# Antibody Fv variants against Chitinophaga GrpE

The antibody Fv covers a surface of Chitinophaga GrpE formed by the acidic end of a helix, the strand that follows it, and a neighbouring hairpin with a glycine-rich turn. All structures and binding outcomes described here come from computation, not from experiment.

Target sequence: MDPLLTLHIRIINQVFELDKKTTAKPELLSLQRNIDRIKQHFEEAGYTILNPLGEPYRETRVDYEASITGDMAAEMEIVNVIKPVVYYTEGGQKSILQKGVVIAAAK

Starting design: VH: QVQLVQSGAEVKKPGASVKVSCKGSGYTFTSYSLHWVRQAPGQRLEWIGEILLPPVYAKYNQKFKGRVTLTVDISASTAYMELSSLRSEDTAVYYCARASKSGALAIWGQGTLVTVSS VL: DVVMTQSPLSLPVTPGEPASISCRSSQSVVRSSGKNYLNWYLQKPGQSPQLLIYGASNRASGVPDRFSGSGSGTDFTLKISRVEAEDVGVYYCMQNARIPRTFGQGTKVEIK

The predicted pose of the binder on its target:
């Protein structure tokens, strides 16, 4: 992988962690504007940072890898996201730069 | 043959909203992104945003952030652009366009005139 | 935002003569692939824009070979080797390297 894309993924993962931490604490909400602007800069450069938290788990998805916690059930959802899904778009072509790392559980 | 057919002209008052539709036919709707571009009378083309498919994800020109929403109805092969809090400066022809695999806007709708006047 | 600057803004031409339009971007339109994300469009009177050139130099399907594009990085040129009456309209360059996507001011080509 291009070293620059690798660097950007590492930065995106840190921004994703900051977003999670600040969202969890009301006293840190003022930092959300800065985090949103950093995410916007990546979006303008062709990245898409997808947080699948709360989406239905589908084993046919190719853009994340899931670990199951608890009992299997007919309907499963993503209950935790360790790493976001990161797409990179250049021209009209989109690729998965990073598969998400997620945890799924019974709804 | 590939076509993008847009909804008809609209006349709106300042402060109102408008929703323009763009129906695609002759191709697999989810295989290409759609863009929205406007042109005020006598002015240059101005990019509003794009919607990626799949996953459905919109990206916007920050100039319109908070006023524009891009959506799709995949089952109807139709994209929508909604612009709220209209001003006279929003009077323009609004185009949808389909990007090719190169990213170039190769297929354009016929345009929808939106007139904002008091 | 990447600012796109076209020159000239008005271009009267004699049929059969060559025409040349310049487009300059405020930032490079080259992405990590090495490709130039610079497109040219023609908007004929009363019509939607139509794609002429993509990737700085590739003609779109159905575009006559009298149209050619060249340039790299920040400086680009569209040439019409022999202008025909059907070529009148406004020509726009567009960058698709960064969001927001941006267009030049347009160059109005008309027969004198």
């Amino acid at each position: 992988m291009d070293p620059l894309l690798t660097l950007h993924i590492r930065i995106i993962n840190q921004v994703f962690e900051l977003d999670k931490k600040t969202t969890a604490k009301p006293e840190l909400l003022s930092l959300q504007r800065n985090i949103d602007r950093i995410k916007q800069h990546f979006e303008e450069a062709g990245y898409t940072i997808l947080n699948p938290l709360g989406e239905p788990y589908r084993e046919t998805r190719v853009d994340y890898e899931a670990s199951i916690t608890g009992d299997m059930a007919a309907e499963m959802e993503i209950v935790n996201v360790i790493k976001p899904v990161v797409y990179y778009t250049e021209g009209g072509q989109k690729s998965i730069l990073q598969k998400g790392v997620v945890i799924a559980a019974a709804k | 043959q590939v076509q993008l057919v847009q909804s008809g002209a609209e006349v709106k008052k300042p402060g109102a909203s408008v929703k323009v539709s763009c129906k695609g036919s002759g191709y697999t709707f989810t295989s290409y992104s759609l863009h929205w571009v406007r042109q005020a009378p006598g002015q240059r083309l101005e990019w509003i945003g794009e919607i990626l498919l799949p996953p459905v994800y919109a990206k916007y020109n920050q100039k319109f952030k908070g006023r524009v929403t891009l959506t799709v109805d995949i089952s109807a092969s139709t994209a929508y652009m909604e612009l709220s809090s209209l001003r006279s400066e929003d009077t323009a022809v609004y185009y949808c366009a389909r990007a090719s695999k190169s990213g170039a806007l190769a297929i354009w709708g016929q345009g929808t005139l939106v007139t904002v006047s008091s | 935002d990447v600012v796109m600057t076209q020159s000239p803004l008005s271009l009267p031409v004699t049929p059969g003569e060559p025409a040349s339009i310049s487009c300059r971007s405020s930032q490079s339109v080259v992405r990590s692939s090495g490709k130039n994300y610079l497109n040219w469009y023609l908007q004929k009177p009363g019509q939607s824009p139509q794609l002429l050139i993509y990737g700085a130099s590739n003609r779109a399907s159905g575009v006559p070979d009298r149209f050619s594009g060249s340039g790299s990085g920040t400086d680009f040129t569209l040439k019409i080797s022999r202008v025909e009456a059907e070529d009148v309209g406004v020509y726009y360059c567009m960058q698709n390297a960064r969001i927001p996507r941006t267009f030049g001011q347009g160059t109005k080509v008309e027969i004198k």

Binder residues carry H: for the heavy chain or L: for the light chain, and residues without a prefix belong to the target. Numbering is sequential along each chain, not by an antibody scheme.

In the starting design, CDR-H2 reaches from target E43 and T48 to Y87 and K94 on the hairpin. CDR-L1 gathers around E90, CDR-L3 meets E44, and CDR-H3 touches the turn at G92. Each variant is made from, and compared with, the best design so far, called the incumbent.

## 1. L:I99D

The swap L:I99D in CDR-L3 is predicted to destabilize the complex greatly. The isoleucine rests against target E44, and their backbones share a hydrogen bond. With aspartate, the Fv has no reliable placement. A likely reason is that the swap removes a nonpolar surface and puts a negative charge beside E43 and E44.

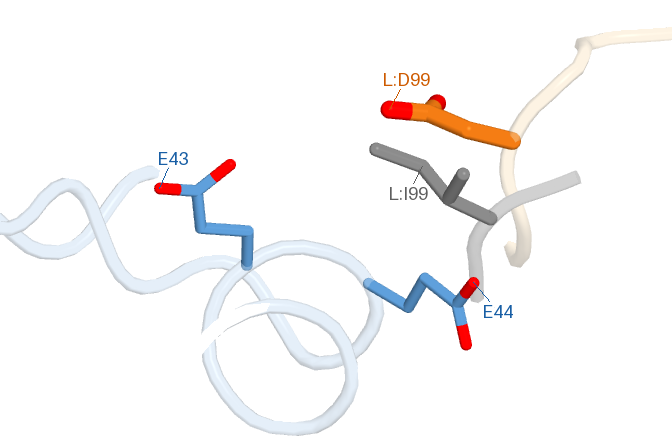
L:I99D near target E43 and E44, with the old side chain in gray, the new one in orange and target residues in blue. The close-ups each come from a single predicted structure, whose polar contacts are dashed; the text counts only contacts that most of the models share.

## 2. H:Y57W/H:K59E

With H:Y57W/H:K59E in CDR-H2, the design ranks far worse. In the incumbent, H:Y57 hydrogen-bonds to target E43 and lies against T48, while H:K59 bonds to T48 and the backbones of E43 and Y47. The variant cannot be docked with confidence. Charge reversal near E43 and the bulkier ring are both plausible causes, and the pair does not separate them.

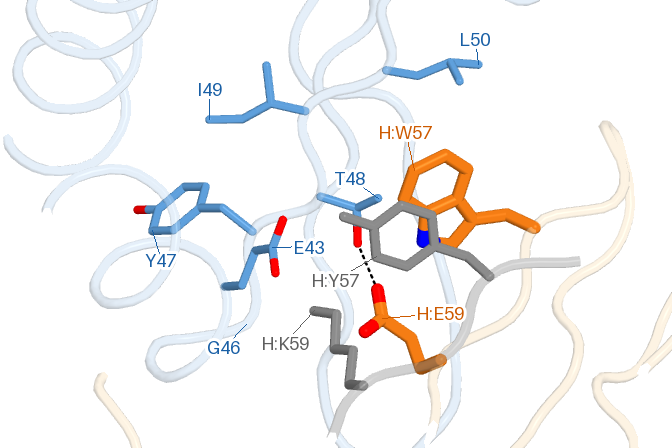
H:Y57W/H:K59E beside target E43 and the stretch from G46 to L50.

## 3. L:Y37R

L:Y37R in CDR-L1 is predicted to bind far worse. The tyrosine hydrogen-bonds to target E90 and lays its ring over E90 and G91. Arginine could in principle pair with the glutamate, yet no dependable binding mode emerges. This suggests that a flexible cation is a poor substitute for the ring's shape.

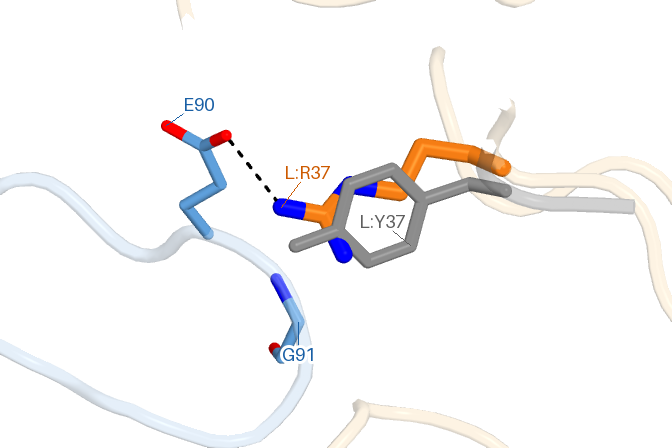
L:Y37R with target E90 and G91.

## 4. L:S32I

L:S32I in CDR-L1 is predicted to strengthen binding. The serine hydrogen-bonds to target Y88 and E90. Isoleucine holds E90 through its backbone and reaches D2, L4 and L5 near the target's N-terminus. Covering those leucines appears to outweigh the loss of the hydroxyl and of the neighbouring bond from L:R31 to Y88. This variant becomes the incumbent.

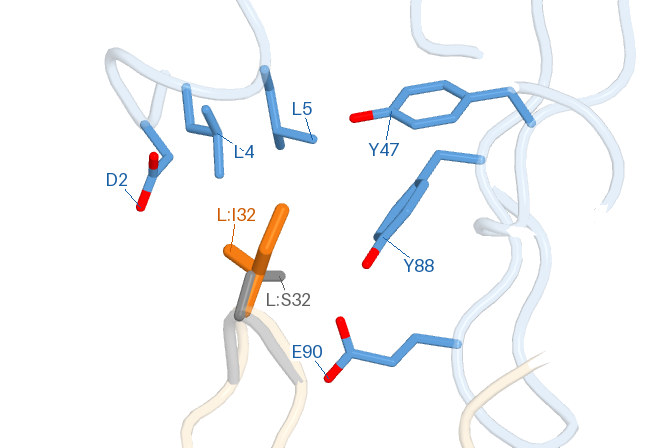
L:S32I among target D2, L4, L5, Y88 and E90.

## 5. H:P55V/H:K59G

After H:P55V/H:K59G in CDR-H2, the modelled interaction gets much weaker. H:P55 sits against target Y87, and H:K59 has a salt bridge to E43 in this incumbent alongside its hydrogen bonds. The variant's position on the target is uncertain. Glycine removes the lysine's bonding group and valine releases the proline's backbone constraint, so either swap could be responsible.

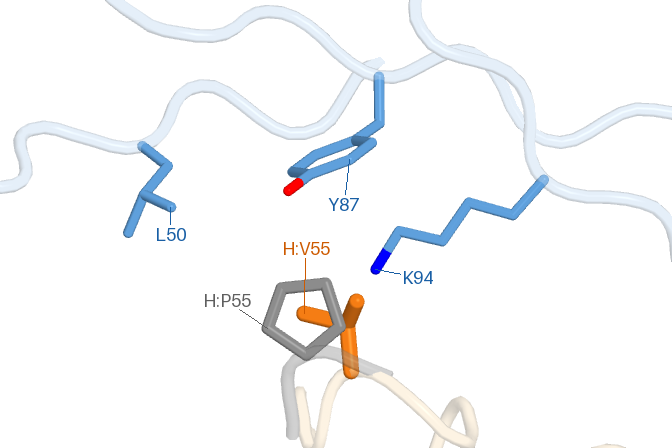
H:P55V near target L50, Y87 and K94.

## 6. H:P55A/L:Y37F

The pair H:P55A/L:Y37F ranks far worse. Alanine only grazes target Y87 and K94, where proline fits against Y87, and the adjacent H:P54 loses its backbone hydrogen bond to K94. Phenylalanine still covers E90 and G91 but lacks the hydroxyl that bonds to E90. Both swaps give up an interaction, and their shares of the cost are unknown.

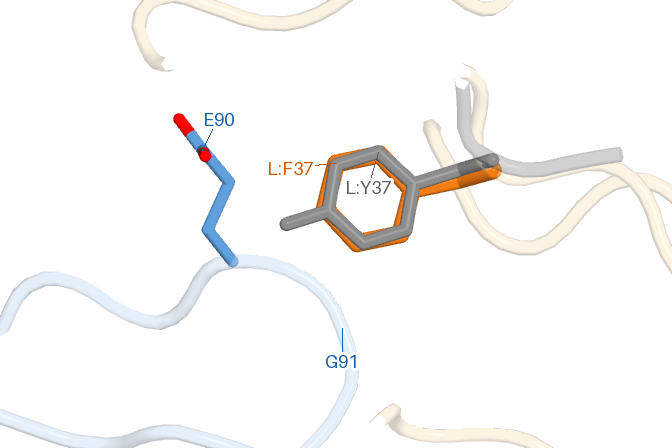
L:Y37F beside target E90 and G91.

## 7. H:L52D/L:A56V

Together, H:L52D/L:A56V are predicted to stabilize the complex. In CDR-H2, the leucine makes only glancing contact with target T48 and T89, whereas aspartate forms a salt bridge with K94. Meanwhile, H:K59 loses its salt bridge to E43 and its bond to that residue's backbone.

In CDR-L2, neither L:A56 nor L:V56 contacts the target steadily. The new charge pair is therefore the likelier source of the gain, although no variant isolates it. Both swaps are carried forward.

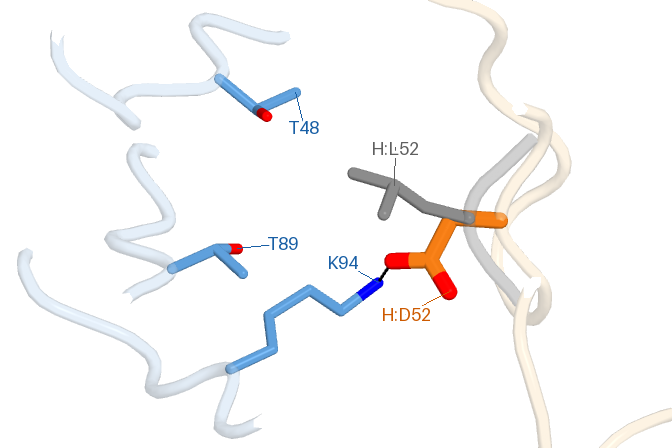
H:L52D with target T48, T89 and K94.

## 8. H:Y57L/L:S33G

H:Y57L/L:S33G is predicted to weaken binding sharply. H:Y57 now lies along target T48 and L50 while bonding to E43, and L:S33 holds E90 through both backbone and side chain. The variant yields no trustworthy arrangement. It strips a hydroxyl from each of these regions, as well as the aromatic ring, and any of those losses may contribute.

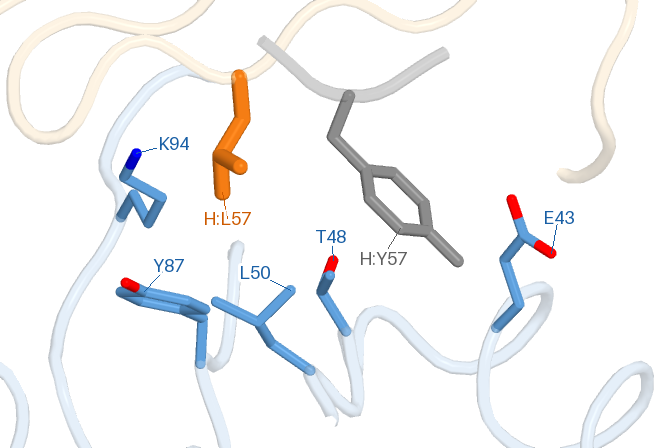
H:Y57L near target E43, T48, L50, Y87 and K94.

## 9. L:S33N

On its own, L:S33N in CDR-L1 ranks far worse. The serine's backbone and hydroxyl bond to target E90, but with asparagine the Fv cannot be placed reliably. Asparagine can also donate hydrogen bonds, so polarity alone seems insufficient. The site probably depends on serine's short reach and geometry.

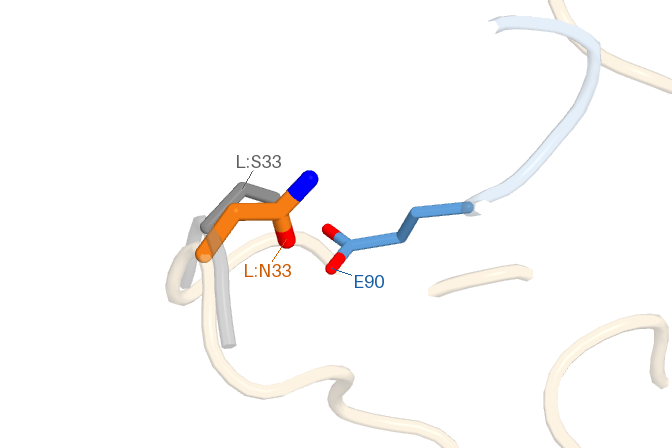
L:S33N beside target E90, with the variant laid onto the earlier design's pose.

## 10. H:P55D

With H:P55D in CDR-H2, the Fv is predicted to bind much worse. The proline's contact with target Y87 gives way to a complex with no well-defined geometry. Although K94 is nearby, an acid does not appear to help here. Taken with the valine and alanine variants, this suggests a preference for proline's rigid, nonpolar ring.

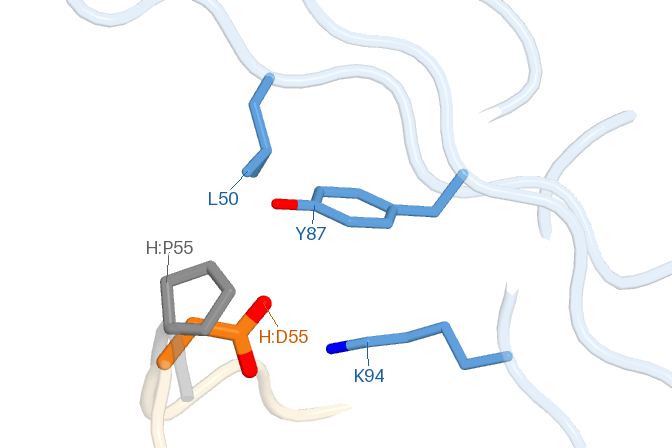
H:P55D superimposed on the earlier design's pose, near target L50, Y87 and K94.

## 11. H:Y57L/H:S102G

H:Y57L/H:S102G is predicted to destabilize the complex severely. H:S102 in CDR-H3 only brushes target G91 and G92, whereas H:Y57 engages E43, T48 and L50. No new contacts can be assigned with confidence. Losing the tyrosine, as in variant 8, is the more obvious explanation, though glycine may also loosen CDR-H3.

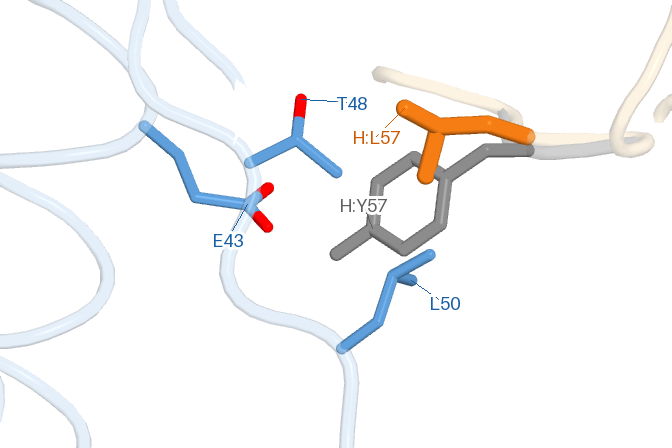
H:Y57L overlaid on the earlier design's pose, with target E43, T48 and L50.

## 12. H:K101H/H:G103M

With H:K101H/H:G103M in CDR-H3, the modelled interaction gets far weaker. H:K101 bonds through its backbone to target Q93, and H:G103 skims G91 and G92. The variant finds no convincing fit. Methionine may crowd the turn, or either swap may reshape the loop, but the contacts do not settle the cause.

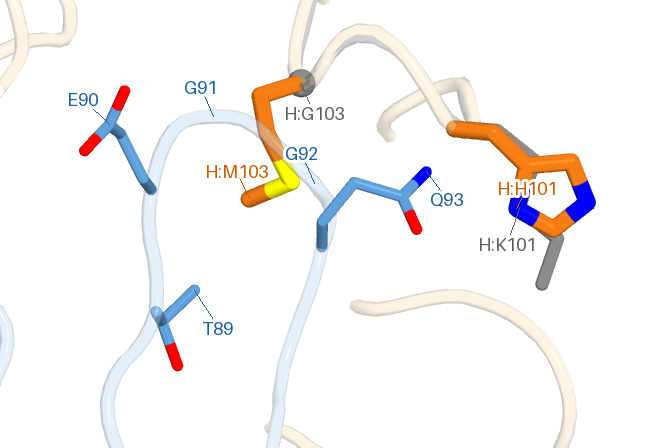
H:K101H/H:G103M placed on the earlier design's pose, alongside target T89 through Q93.

## 13. H:Y57V/H:S100R

The combination H:Y57V/H:S100R ranks far worse. Valine keeps contact with target T48 but loses the tyrosine's bond to E43 and its reach to L50. In CDR-H3, arginine scarcely touches G92, just like the serine it replaces. L:R31 also loses contact with A45. The result fits a need for tyrosine at H:57, although every replacement there comes with another swap.

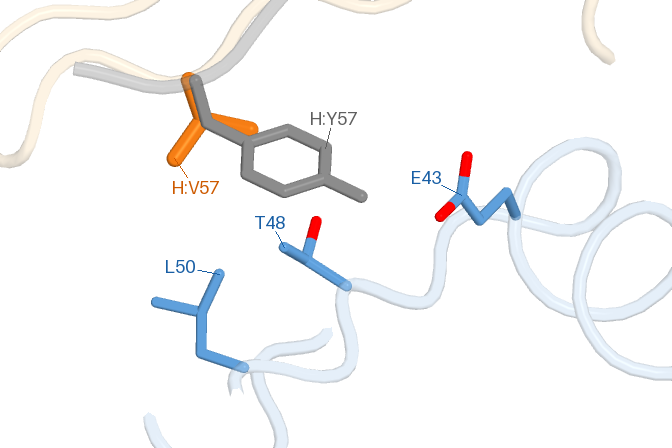
H:Y57V with target E43, T48 and L50.

## 14. L:I99N

L:I99N in CDR-L3 is predicted to weaken binding. Asparagine preserves both the backbone hydrogen bond and the packing with target E44, so the contacts alone do not explain the drop. Isoleucine may better suit the nonpolar stem of the glutamate. The penalty is milder than for aspartate in variant 1, consistent with an added cost for negative charge.

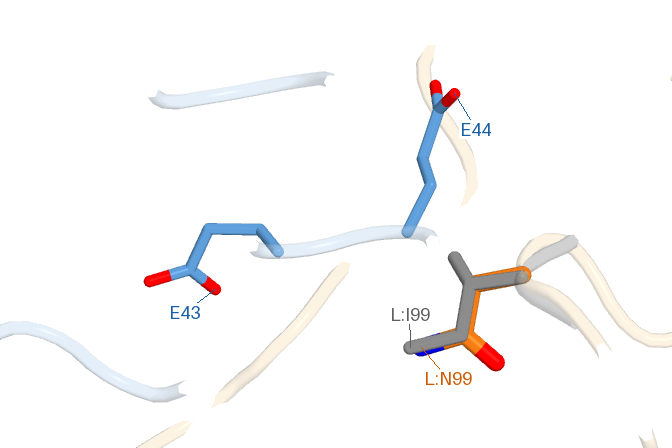
L:I99N beside target E43 and E44.

## 15. H:P54K

The CDR-H2 swap H:P54K is predicted to bind better. Lysine keeps the proline's backbone hydrogen bond to target K94 and adds no contact of its own. Further along the loop, H:K59 regains its bond to the backbone of E43. The benefit may be indirect, with the loop settling differently once this proline is gone. This variant becomes the incumbent.

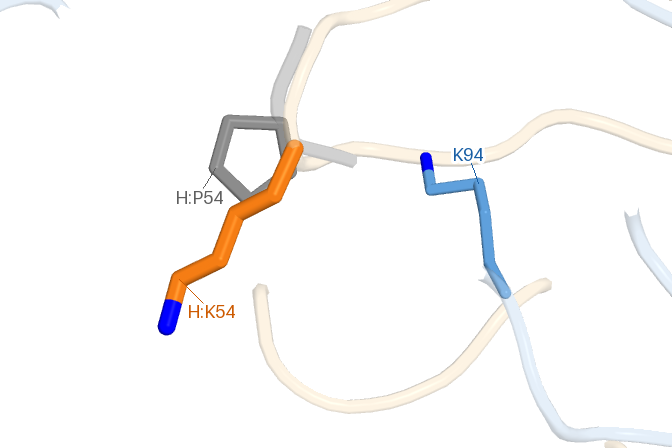
H:P54K next to target K94.

## 16. H:L53V/L:I99T

H:L53V/L:I99T ranks worse than the incumbent. Neither leucine nor valine at H:53 in CDR-H2 has a lasting target contact. Threonine retains the backbone bond and packing with target E44, and framework residue H:Q62 gains a hydrogen bond to Q40, so the contacts leave the decline unexplained. A preference for a nonpolar side chain at L:99 would fit all its variants, but H:L53V may contribute too.

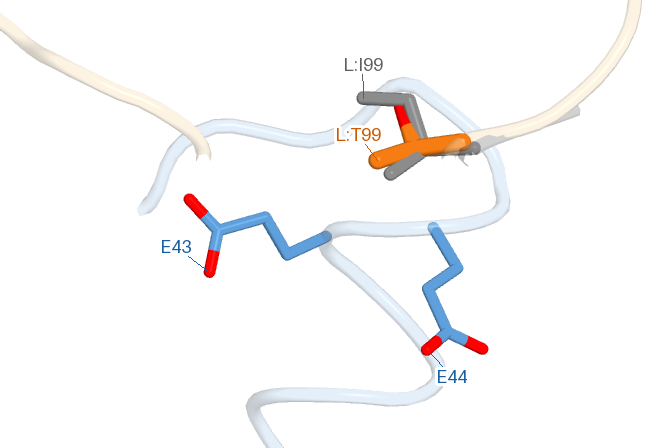
L:I99T near target E43 and E44.

## The resulting design

Variant 15 is the best overall, carrying H:L52D/H:P54K/L:S32I/L:A56V. It ranks far better than the starting design, and its interface is predicted with confidence.

Final design: VH: QVQLVQSGAEVKKPGASVKVSCKGSGYTFTSYSLHWVRQAPGQRLEWIGEIDLKPVYAKYNQKFKGRVTLTVDISASTAYMELSSLRSEDTAVYYCARASKSGALAIWGQGTLVTVSS VL: DVVMTQSPLSLPVTPGEPASISCRSSQSVVRISGKNYLNWYLQKPGQSPQLLIYGVSNRASGVPDRFSGSGSGTDFTLKISRVEAEDVGVYYCMQNARIPRTFGQGTKVEIK

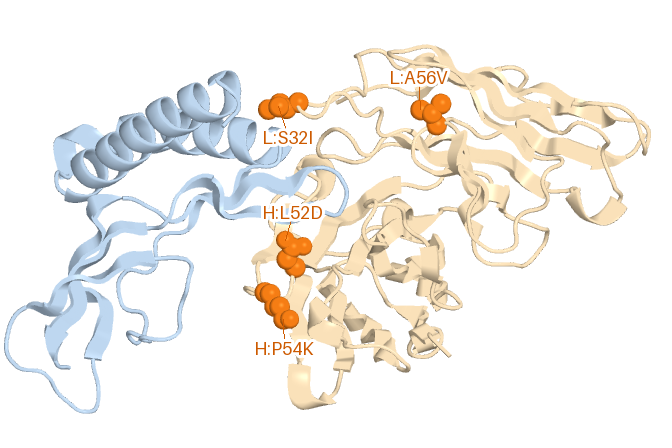
The whole final complex, with the target in pale blue, the binder in pale orange and the side chains that differ from the start as orange spheres.

## What this target wants from a binder

On the light chain, the predictions favor hydroxyl groups around target E90, supplied by the small L:S33 and the aromatic L:Y37, with L:R31 packed alongside. They also favor nonpolar side chains at L:32, against the target's N-terminal leucines, and at L:99, against E44. Isoleucine serves at both.

On the heavy chain, CDR-H2 carries much of the interface. The favored arrangement has an acid at H:52 facing target K94, proline at H:55 against Y87, tyrosine at H:57 spanning E43, T48 and L50, and lysine at H:59 bonding where helix meets strand. The evidence for H:52, H:57 and H:59 comes from paired swaps and is less certain. H:54 works through its backbone, with lysine preferred to proline, and H:K101 likewise uses its backbone to hold G92 and Q93.

The predictions argue against acids at L:99 and H:55, and probably at H:59, and against polar replacements for L:I99. They also discourage replacing L:S33, L:Y37 or H:Y57, and suggest caution in changing CDR-H3 where it meets the target's glycine turn.